How can a small protein fit a surface that combines greasy helical side chains, a strand backbone available for hydrogen bonding, and scattered acidic groups? This site on a DUF1292 domain-containing protein from Clostridium poses that problem to a 70-residue minibinder. All structures and binding outcomes here are computed predictions, and none comes from an assay.

Target sequence: MNHSEFITVYNDAGKKVELELIDVVKLGSDEYVIAGPKDSNEAYAYKAVKRSASEVEYMSIGAGAEFNRVLEKFNSQDH

Starting binder: QNYELYTIRKVQLAKKGGRYYLFISAENDEGEELGVILRLPAKSEKEARRYLDEYRSMPRARFPAPERNQ

The two are predicted to dock like this:
Amino acid sequence: MNHSEFITVYNDAGKKVELELIDVVKLGSDEYVIAGPKDSNEAYAYKAVKRSASEVEYMSIGAGAEFNRVLEKFNSQDH
Amino acid sequence: QNYELYTIRKVQLAKKGGRYYLFISAENDEGEELGVILRLPAKSEKEARRYLDEYRSMPRARFPAPERNQ
Repeated sequence: MNHSEFITVYNDAGKKVELELIDVVKLGSDEYVIAGPKDSNEAYAYKAVKRSASEVEYMSIGAGAEFNRVLEKFNSQDH
Repeated sequence: QNYELYTIRKVQLAKKGGRYYLFISAENDEGEELGVILRLPAKSEKEARRYLDEYRSMPRARFPAPERNQ
């Protein structure tokens, strides 16, 4: 109930924003996360990009083919 | 946080973990794409499909710009 996980992204001003982690979606060697503000029903998909041994950056993926592949995998993990 | 107007291009229903979601592909007037995932309060597939039909009937909607890593 109180075990929400969060990721940190940075906005254009360099400010940290915490987003509630909703799910992790793996597509081959690529890893995506679905995350959004805790008090909102709106969320987004981000690609997890490893920048160093200890640093992961989360990149927006838009609404094209990559977004659709995330949807297909997310939906196929039914139940 | 400022909401921006987007043209809705595609709306798709997904289910995972007993919960329902809409995946929305949208585009603003500048041609910038936004993929939005809505967590639906629906408790049944019938209820979720009402949300799906509602969003599919909307030509445009307002969404906040996503926070991004840069």

The binder's first two strands face mainly the target helix bearing Phe67, Leu71 and Phe74. Its third strand pairs with the backbone of target Asn41 and Ala43, and its tail runs past target Tyr44 and Tyr46. Each candidate is built on the current lead, initially this starting binder, and compared with it.

Problem. What does Leu34Met + Gly35Lys do in the binder's third strand?

Solution. It is predicted to diminish binding greatly. Leu34 rests against target Tyr44, which methionine hardly reaches, while Lys35 adds bulk against target Ala63 and Phe67. Binder Ile37, Pro64 and Pro66 also lose contacts with that tyrosine, suggesting a wider disturbance.

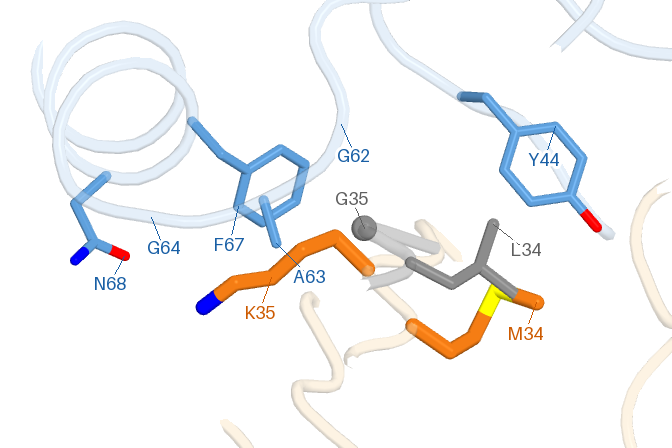
Leu34Met + Gly35Lys near target Tyr44, Ala63 and Phe67, with old side chains gray, new ones orange and target residues blue. Here and below, any dashes link polar atoms that lie close in one sampled model; the text goes by what most predictions agree on, which may be fewer bonds.

Problem. How does Lys16Arg + Pro66Ala, in the first strand and tail, fare?

Solution. This candidate is expected to enhance affinity and becomes the current lead. Arginine keeps lysine's salt bridge to target Asp23 and trades a hydrogen bond to target Gln77 for one to the backbone of target Phe74. Its branched, charged tip may suit serving both partners. Ala66 gives up proline's contact with target Tyr44, and neither edit can be credited alone.

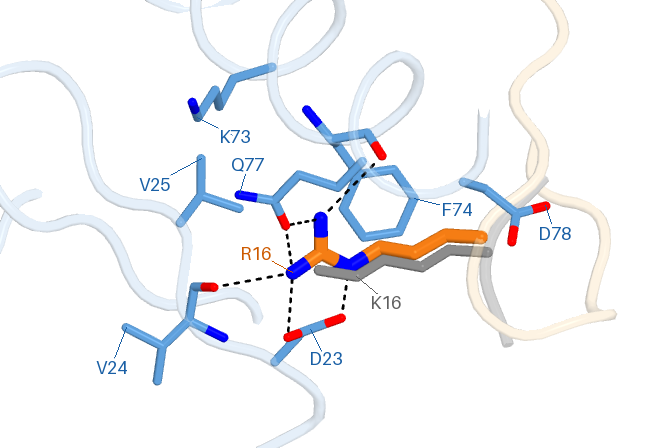
Lys16Arg beside target Asp23, Phe74 and Gln77.

Problem. What follows from Gly18Pro + Ile24Asn, in a loop and the second strand?

Solution. Predicted binding falls sharply, and the binder cannot be placed reliably. Gly18 has no lasting target contact and Ile24 only grazes target Phe67, so the cause may lie in the binder's fold: proline restricts a loop, and asparagine suits strands less than isoleucine does.

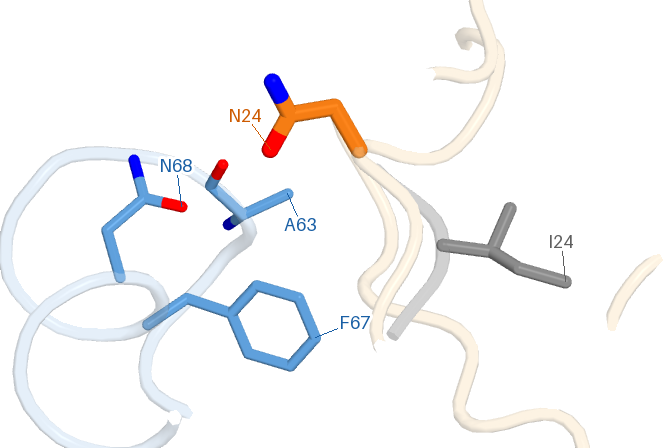
Ile24Asn, laid onto the earlier design's pose, near target Ala63, Phe67 and Asn68.

Problem. What is the effect of Phe23Trp + Asn69Ala, in the second strand and tail?

Solution. The pair is predicted to boost binding and is carried forward. Tryptophan keeps phenylalanine's contacts with target Phe67, Val70, Leu71 and Phe74 and also reaches target Ile34, plausibly filling this hydrophobic patch better. Where Asn69 only skims target Tyr10 and Asp12, Ala69 meets target Tyr46 and hydrogen-bonds through its backbone to target Ser60. Either edit, or both, could be responsible.

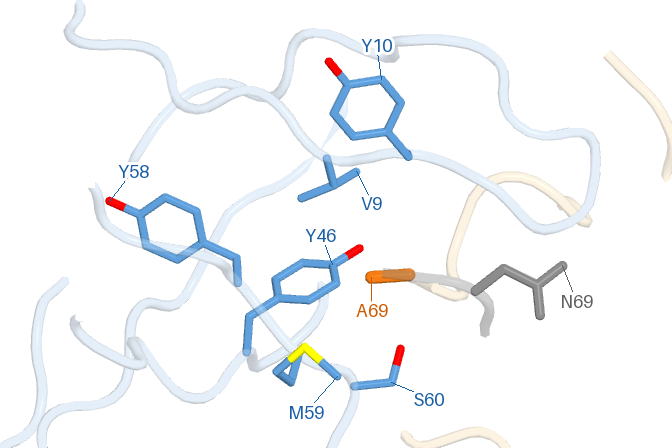
Asn69Ala near target Tyr10, Tyr46 and Ser60, with the old binder laid onto the new pose.

Problem. How does the tail edit Glu67Pro compare?

Solution. Expected affinity is about the same, so the current lead stays. Proline retains the contact with target Tyr44 and the backbone hydrogen bond to target Tyr46, adding target Val9, Val17 and Leu19. Binder Ala69 loses contacts with target Tyr46 and Ser60, which may offset the gain.

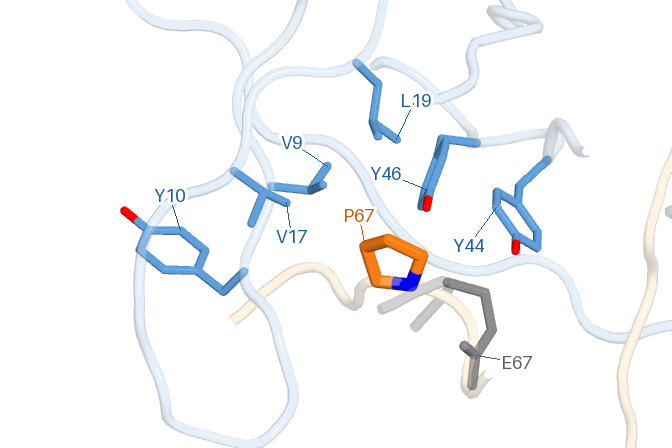
Glu67Pro among target Val9, Val17, Leu19, Tyr44 and Tyr46.

Problem. What happens with Gln12Arg + Glu67Lys, in the first strand and tail?

Solution. These edits are expected to reduce affinity. Arg12 still touches target Leu71 but lacks glutamine's hydrogen bond to target Asn68. Lys67 loses glutamate's hold on target Tyr44 and Tyr46. Neither new positive charge finds a salt bridge on this acidic target.

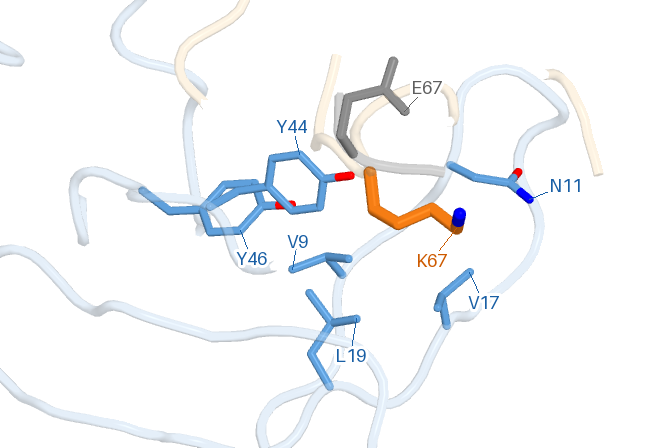
Glu67Lys with target Val17, Tyr44 and Tyr46.

Problem. What does Glu67Val do in the tail?

Solution. Valine is predicted to boost binding, making this candidate the current lead. Like glutamate, it lies against target Tyr44 and bonds through its backbone to target Tyr46, so its own contacts do not explain the gain. Elsewhere, binder Glu33, Leu38 and Phe63 pick up contacts while others lapse. A compact, uncharged residue may suit this aromatic neighbourhood, provided it lacks proline's backbone constraint.

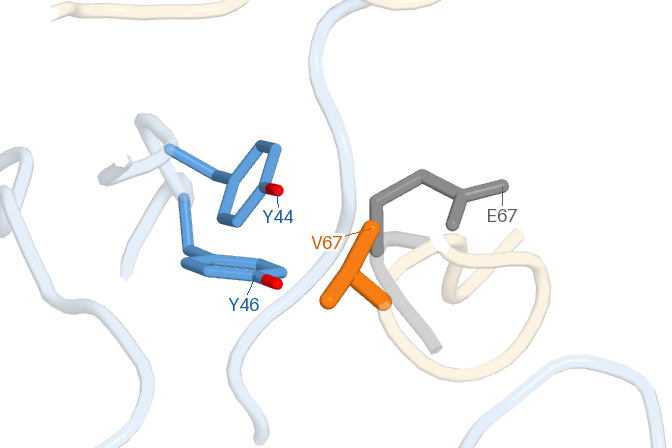
Glu67Val beside target Tyr44 and Tyr46.

Problem. Further along the tail, what comes of Ala69Arg?

Solution. The edit is expected to reduce affinity. Alanine's backbone hydrogen bonding to target Ser60 disappears, and arginine merely brushes target Tyr10 and Ser60. Since asparagine also makes little contact here, a small side chain may let the backbone approach.

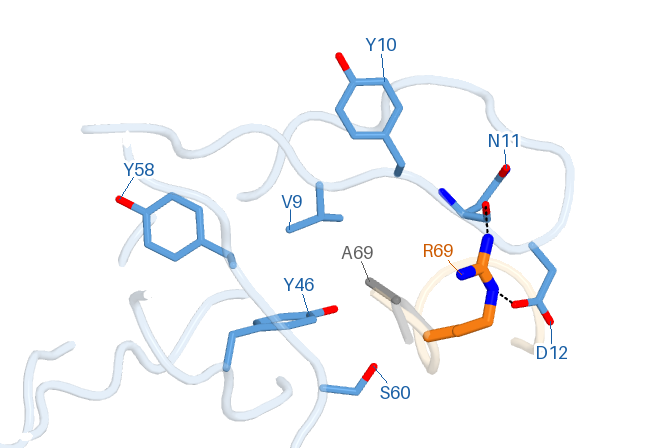
Ala69Arg near target Tyr10, Asp12 and Ser60.

Problem. How does Ile37Leu + Arg39Tyr fare in the third strand?

Solution. It is predicted to diminish binding. Backbone pairing survives, but Leu37 exchanges target Ile34, Tyr44 and Ala45 for Leu71 and Phe74 on the target helix. Tyr39 loses arginine's contact with target Ile22 and its hydrogen bond to the backbone of target Ser40. Binder Gln12 and Ala14 lose helix contacts, suggesting altered seating.

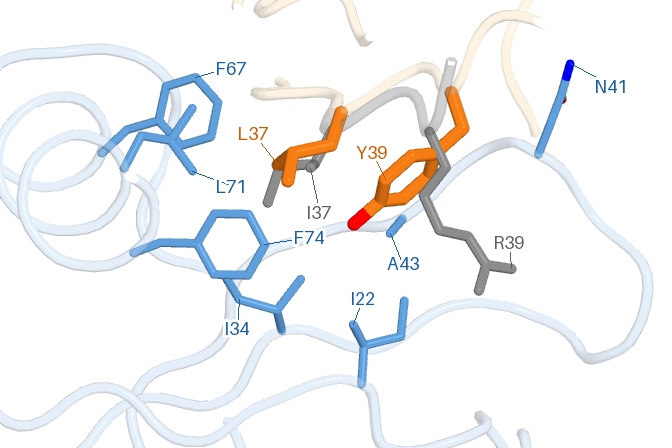
Ile37Leu + Arg39Tyr with target Ile22, Ile34, Asn41, Ala43 and Phe74.

Problem. What about Ile37Leu + Arg39Leu at the same positions?

Solution. A large reduction in affinity is expected. Leu37 again leaves isoleucine's target partners Ile34, Tyr44 and Ala45, and now Phe67 too. Leu39 keeps only its backbone bond to target Asn41. Only position 39 differs from the previous candidate, so leucine appears poorer there than tyrosine, which still leans on that asparagine.

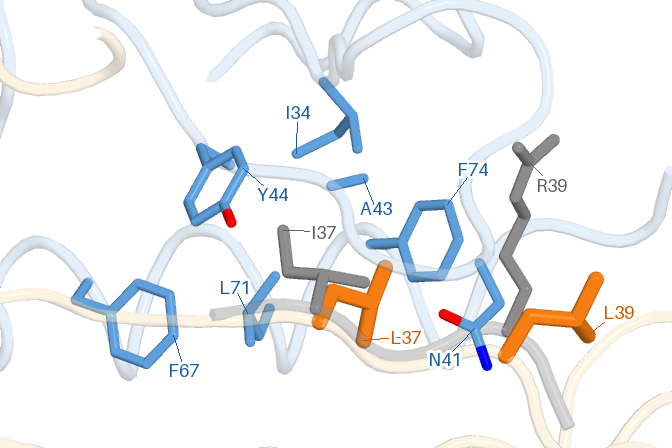
Ile37Leu + Arg39Leu with target Asn41, Ala43, Leu71 and Phe74.

Problem. What results from Leu34Thr + Phe63Leu, in the third and fourth strands?

Solution. Binding is predicted to diminish severely. The shorter, more polar Thr34 loses target Tyr44, and Leu63 loses phenylalanine's contact with target Glu42. As with methionine, replacing Leu34 costs the tyrosine contact, though neither candidate isolates that position.

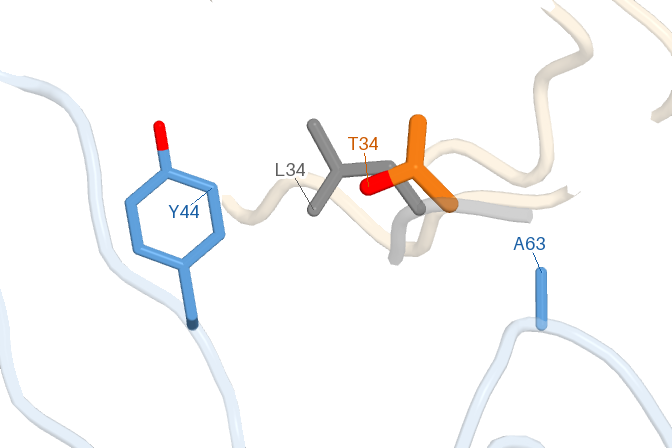
Leu34Thr near target Tyr44 and Ala63.

Problem. What does the third-strand edit Ile37Phe do alone?

Solution. It is expected to reduce affinity greatly. The ring keeps most of isoleucine's partners and adds target Leu71 and Phe74, but binder Gln12 loses target Asn68 and Leu71, and binder Ala14 loses target Phe74. The side chain probably wedges the helix away from the first strand, as the differently branched leucine may also do.

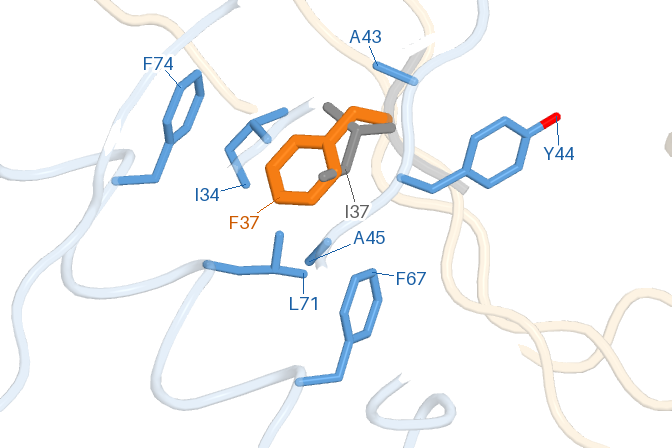
Ile37Phe among target Ile34, Phe67, Leu71 and Phe74.

Problem. How does Glu33Leu, earlier in that strand, compare?

Solution. Leucine is predicted to diminish binding. Glutamate sits against target Gly62 and hydrogen-bonds to the backbone of target Ala63. Leucine's side chain cannot form that bond and scarcely meets either residue, suggesting that this loop prefers a polar partner.

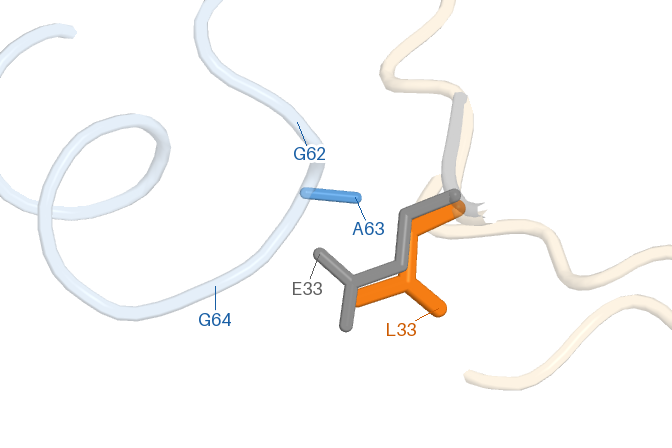
Glu33Leu beside target Gly62, Ala63 and Gly64.

Problem. What follows from Lys15Tyr + Phe63Tyr, in the first and fourth strands?

Solution. Predicted binding is essentially unchanged, and the edits are not kept. Binder position 15 bonds to target Asn75 through its backbone, which tyrosine also supplies. Tyr63 touches target Glu42 just as phenylalanine does.

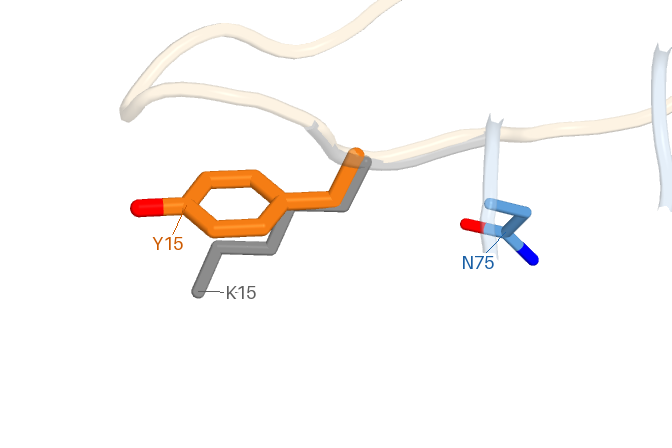
Lys15Tyr beside target Asn75.

Problem. What is the effect of Lys15Met + Ala66Glu, in the first strand and tail?

Solution. Expected affinity holds level, leaving the current lead in place. Before and after, these positions bond through their backbones to target Asn75 and Asn11, respectively, which probably explains their tolerance.

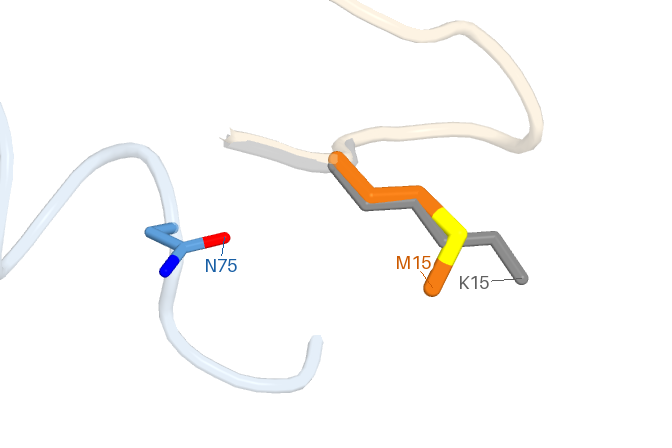
Lys15Met beside target Asn75.

Problem. How does Tyr21Glu + Arg39Tyr, in the second and third strands, fare?

Solution. This candidate is expected to reduce affinity. Glu21 largely loses tyrosine's contact with target Phe74, a ring that a carboxylate is ill suited to cover. Tyr39 keeps target Ile22 and Asn41 and adds target Ala43, but again lacks arginine's hydrogen bond to target Ser40. Either loss could matter.

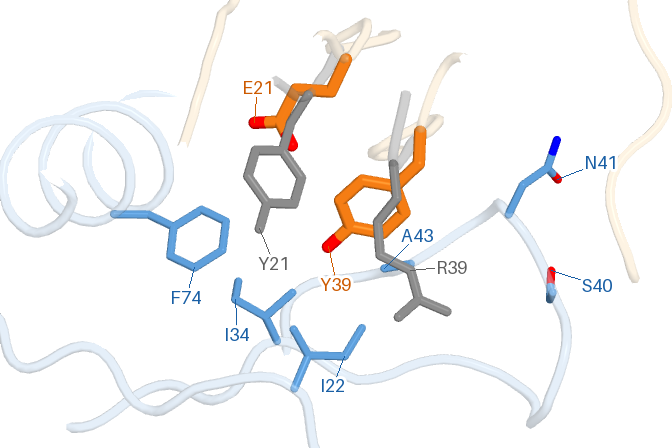
Tyr21Glu + Arg39Tyr with target Ile22, Ser40, Asn41 and Phe74.

Problem. What happens with Leu13Val + Ile24Pro, in the first and second strands?

Solution. A steep drop in binding is predicted. Position 13 remains marginal to target Asn75, and position 24 loses its faint contact with target Phe67. Yet the whole binder shifts, with Gln12 and Lys15 losing their hydrogen bonds to the target helix. Proline lacks an amide hydrogen and may disrupt the binder's sheet.

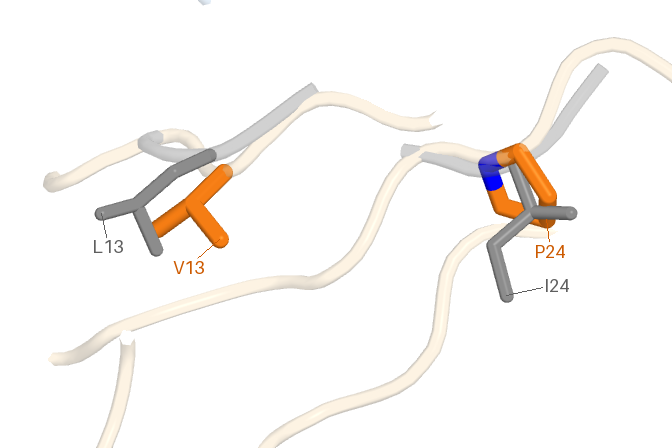
Leu13Val + Ile24Pro, with the old binder laid onto the new pose and no target residue close enough to draw.

Problem. What does Arg68Leu do in the tail?

Solution. It is predicted to diminish binding. Arginine makes a salt bridge and a backbone hydrogen bond with target Asp12, and leucine keeps neither. Binder Ala69 also loses its backbone pairing with target Ser60, so the charge pair may help position the tail.

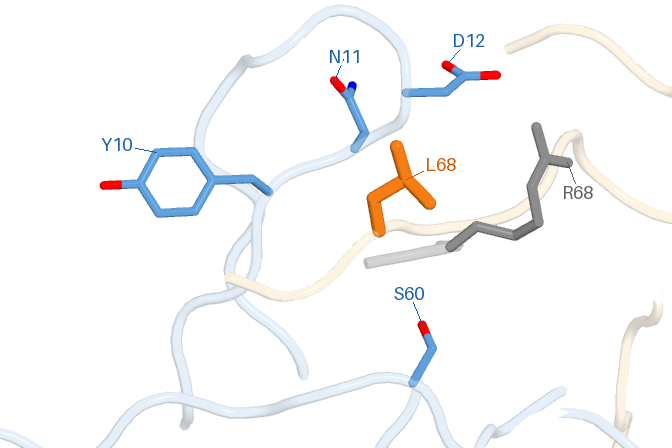
Arg68Leu near target Tyr10, Asn11, Asp12 and Ser60.

Problem. What comes of Ile24Val + Pro64Met, in the second and fourth strands?

Solution. No clear change in affinity is expected, and the current lead stands. Valine, a strand-friendly residue like isoleucine, likewise just grazes target Phe67. Met64 replaces a loosely engaged proline, reaching target Pro37 and bonding through its backbone to target Glu42. Contacts lost by binder Glu33 and Leu38 may cancel this.

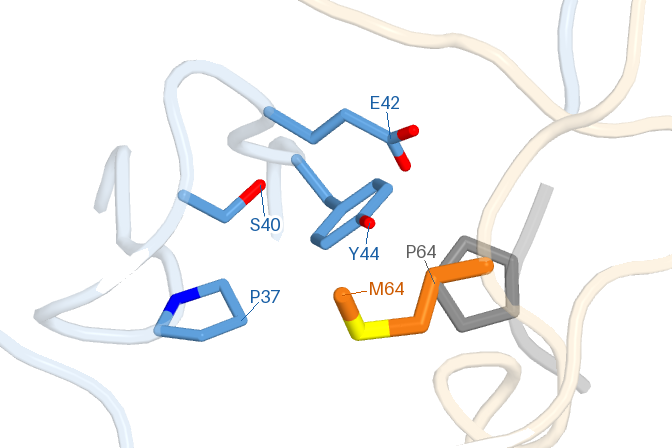
Pro64Met near target Pro37, Glu42 and Tyr44.

The best design overall carries Lys16Arg + Phe23Trp + Pro66Ala + Glu67Val + Asn69Ala and is predicted to bind far better than the starting binder.

Final binder: QNYELYTIRKVQLAKRGGRYYLWISAENDEGEELGVILRLPAKSEKEARRYLDEYRSMPRARFPAAVRAQ

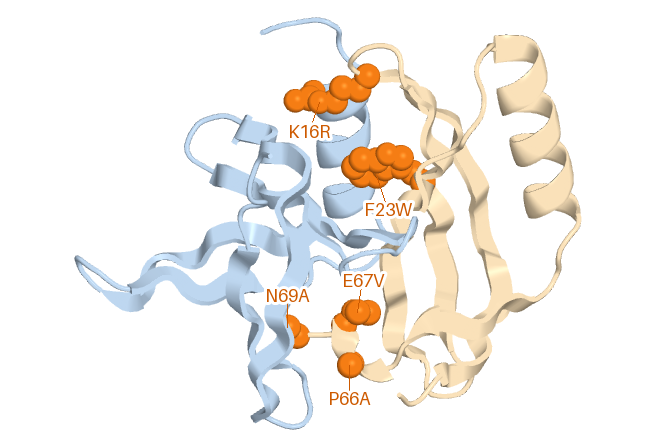
The final complex, with the target pale blue, the binder pale orange and side chains that differ from the start as orange spheres.

The predictions favor a binder that pairs a strand with target Asn41 and Ala43 and fits the neighbouring hydrophobic patch closely. At binder position 37, isoleucine is favored over phenylalanine and probably leucine. Aromatic Trp23 and Tyr21 cover the target helix, and Leu34 covers target Tyr44, although the evidence for these comes from paired edits.

Around that core, the predictions favor polar side chains with specific partners: binder Glu33 with the backbone of target Ala63, and binder Arg68 with target Asp12. Less directly, they support binder Arg16 with target Asp23, Gln12 with target Asn68, and Arg39 with target Ser40. The tail does best with compact, uncharged Val67 and Ala69, while binder positions 15 and 66 appear tolerant.

The changes to avoid are extra bulk at binder positions 37 and 69, nonpolar replacements at 33 and 68, and probably a long side chain at 35 or a poor strand former at 24. New contacts bring little predicted benefit when they unseat the rest of the interface.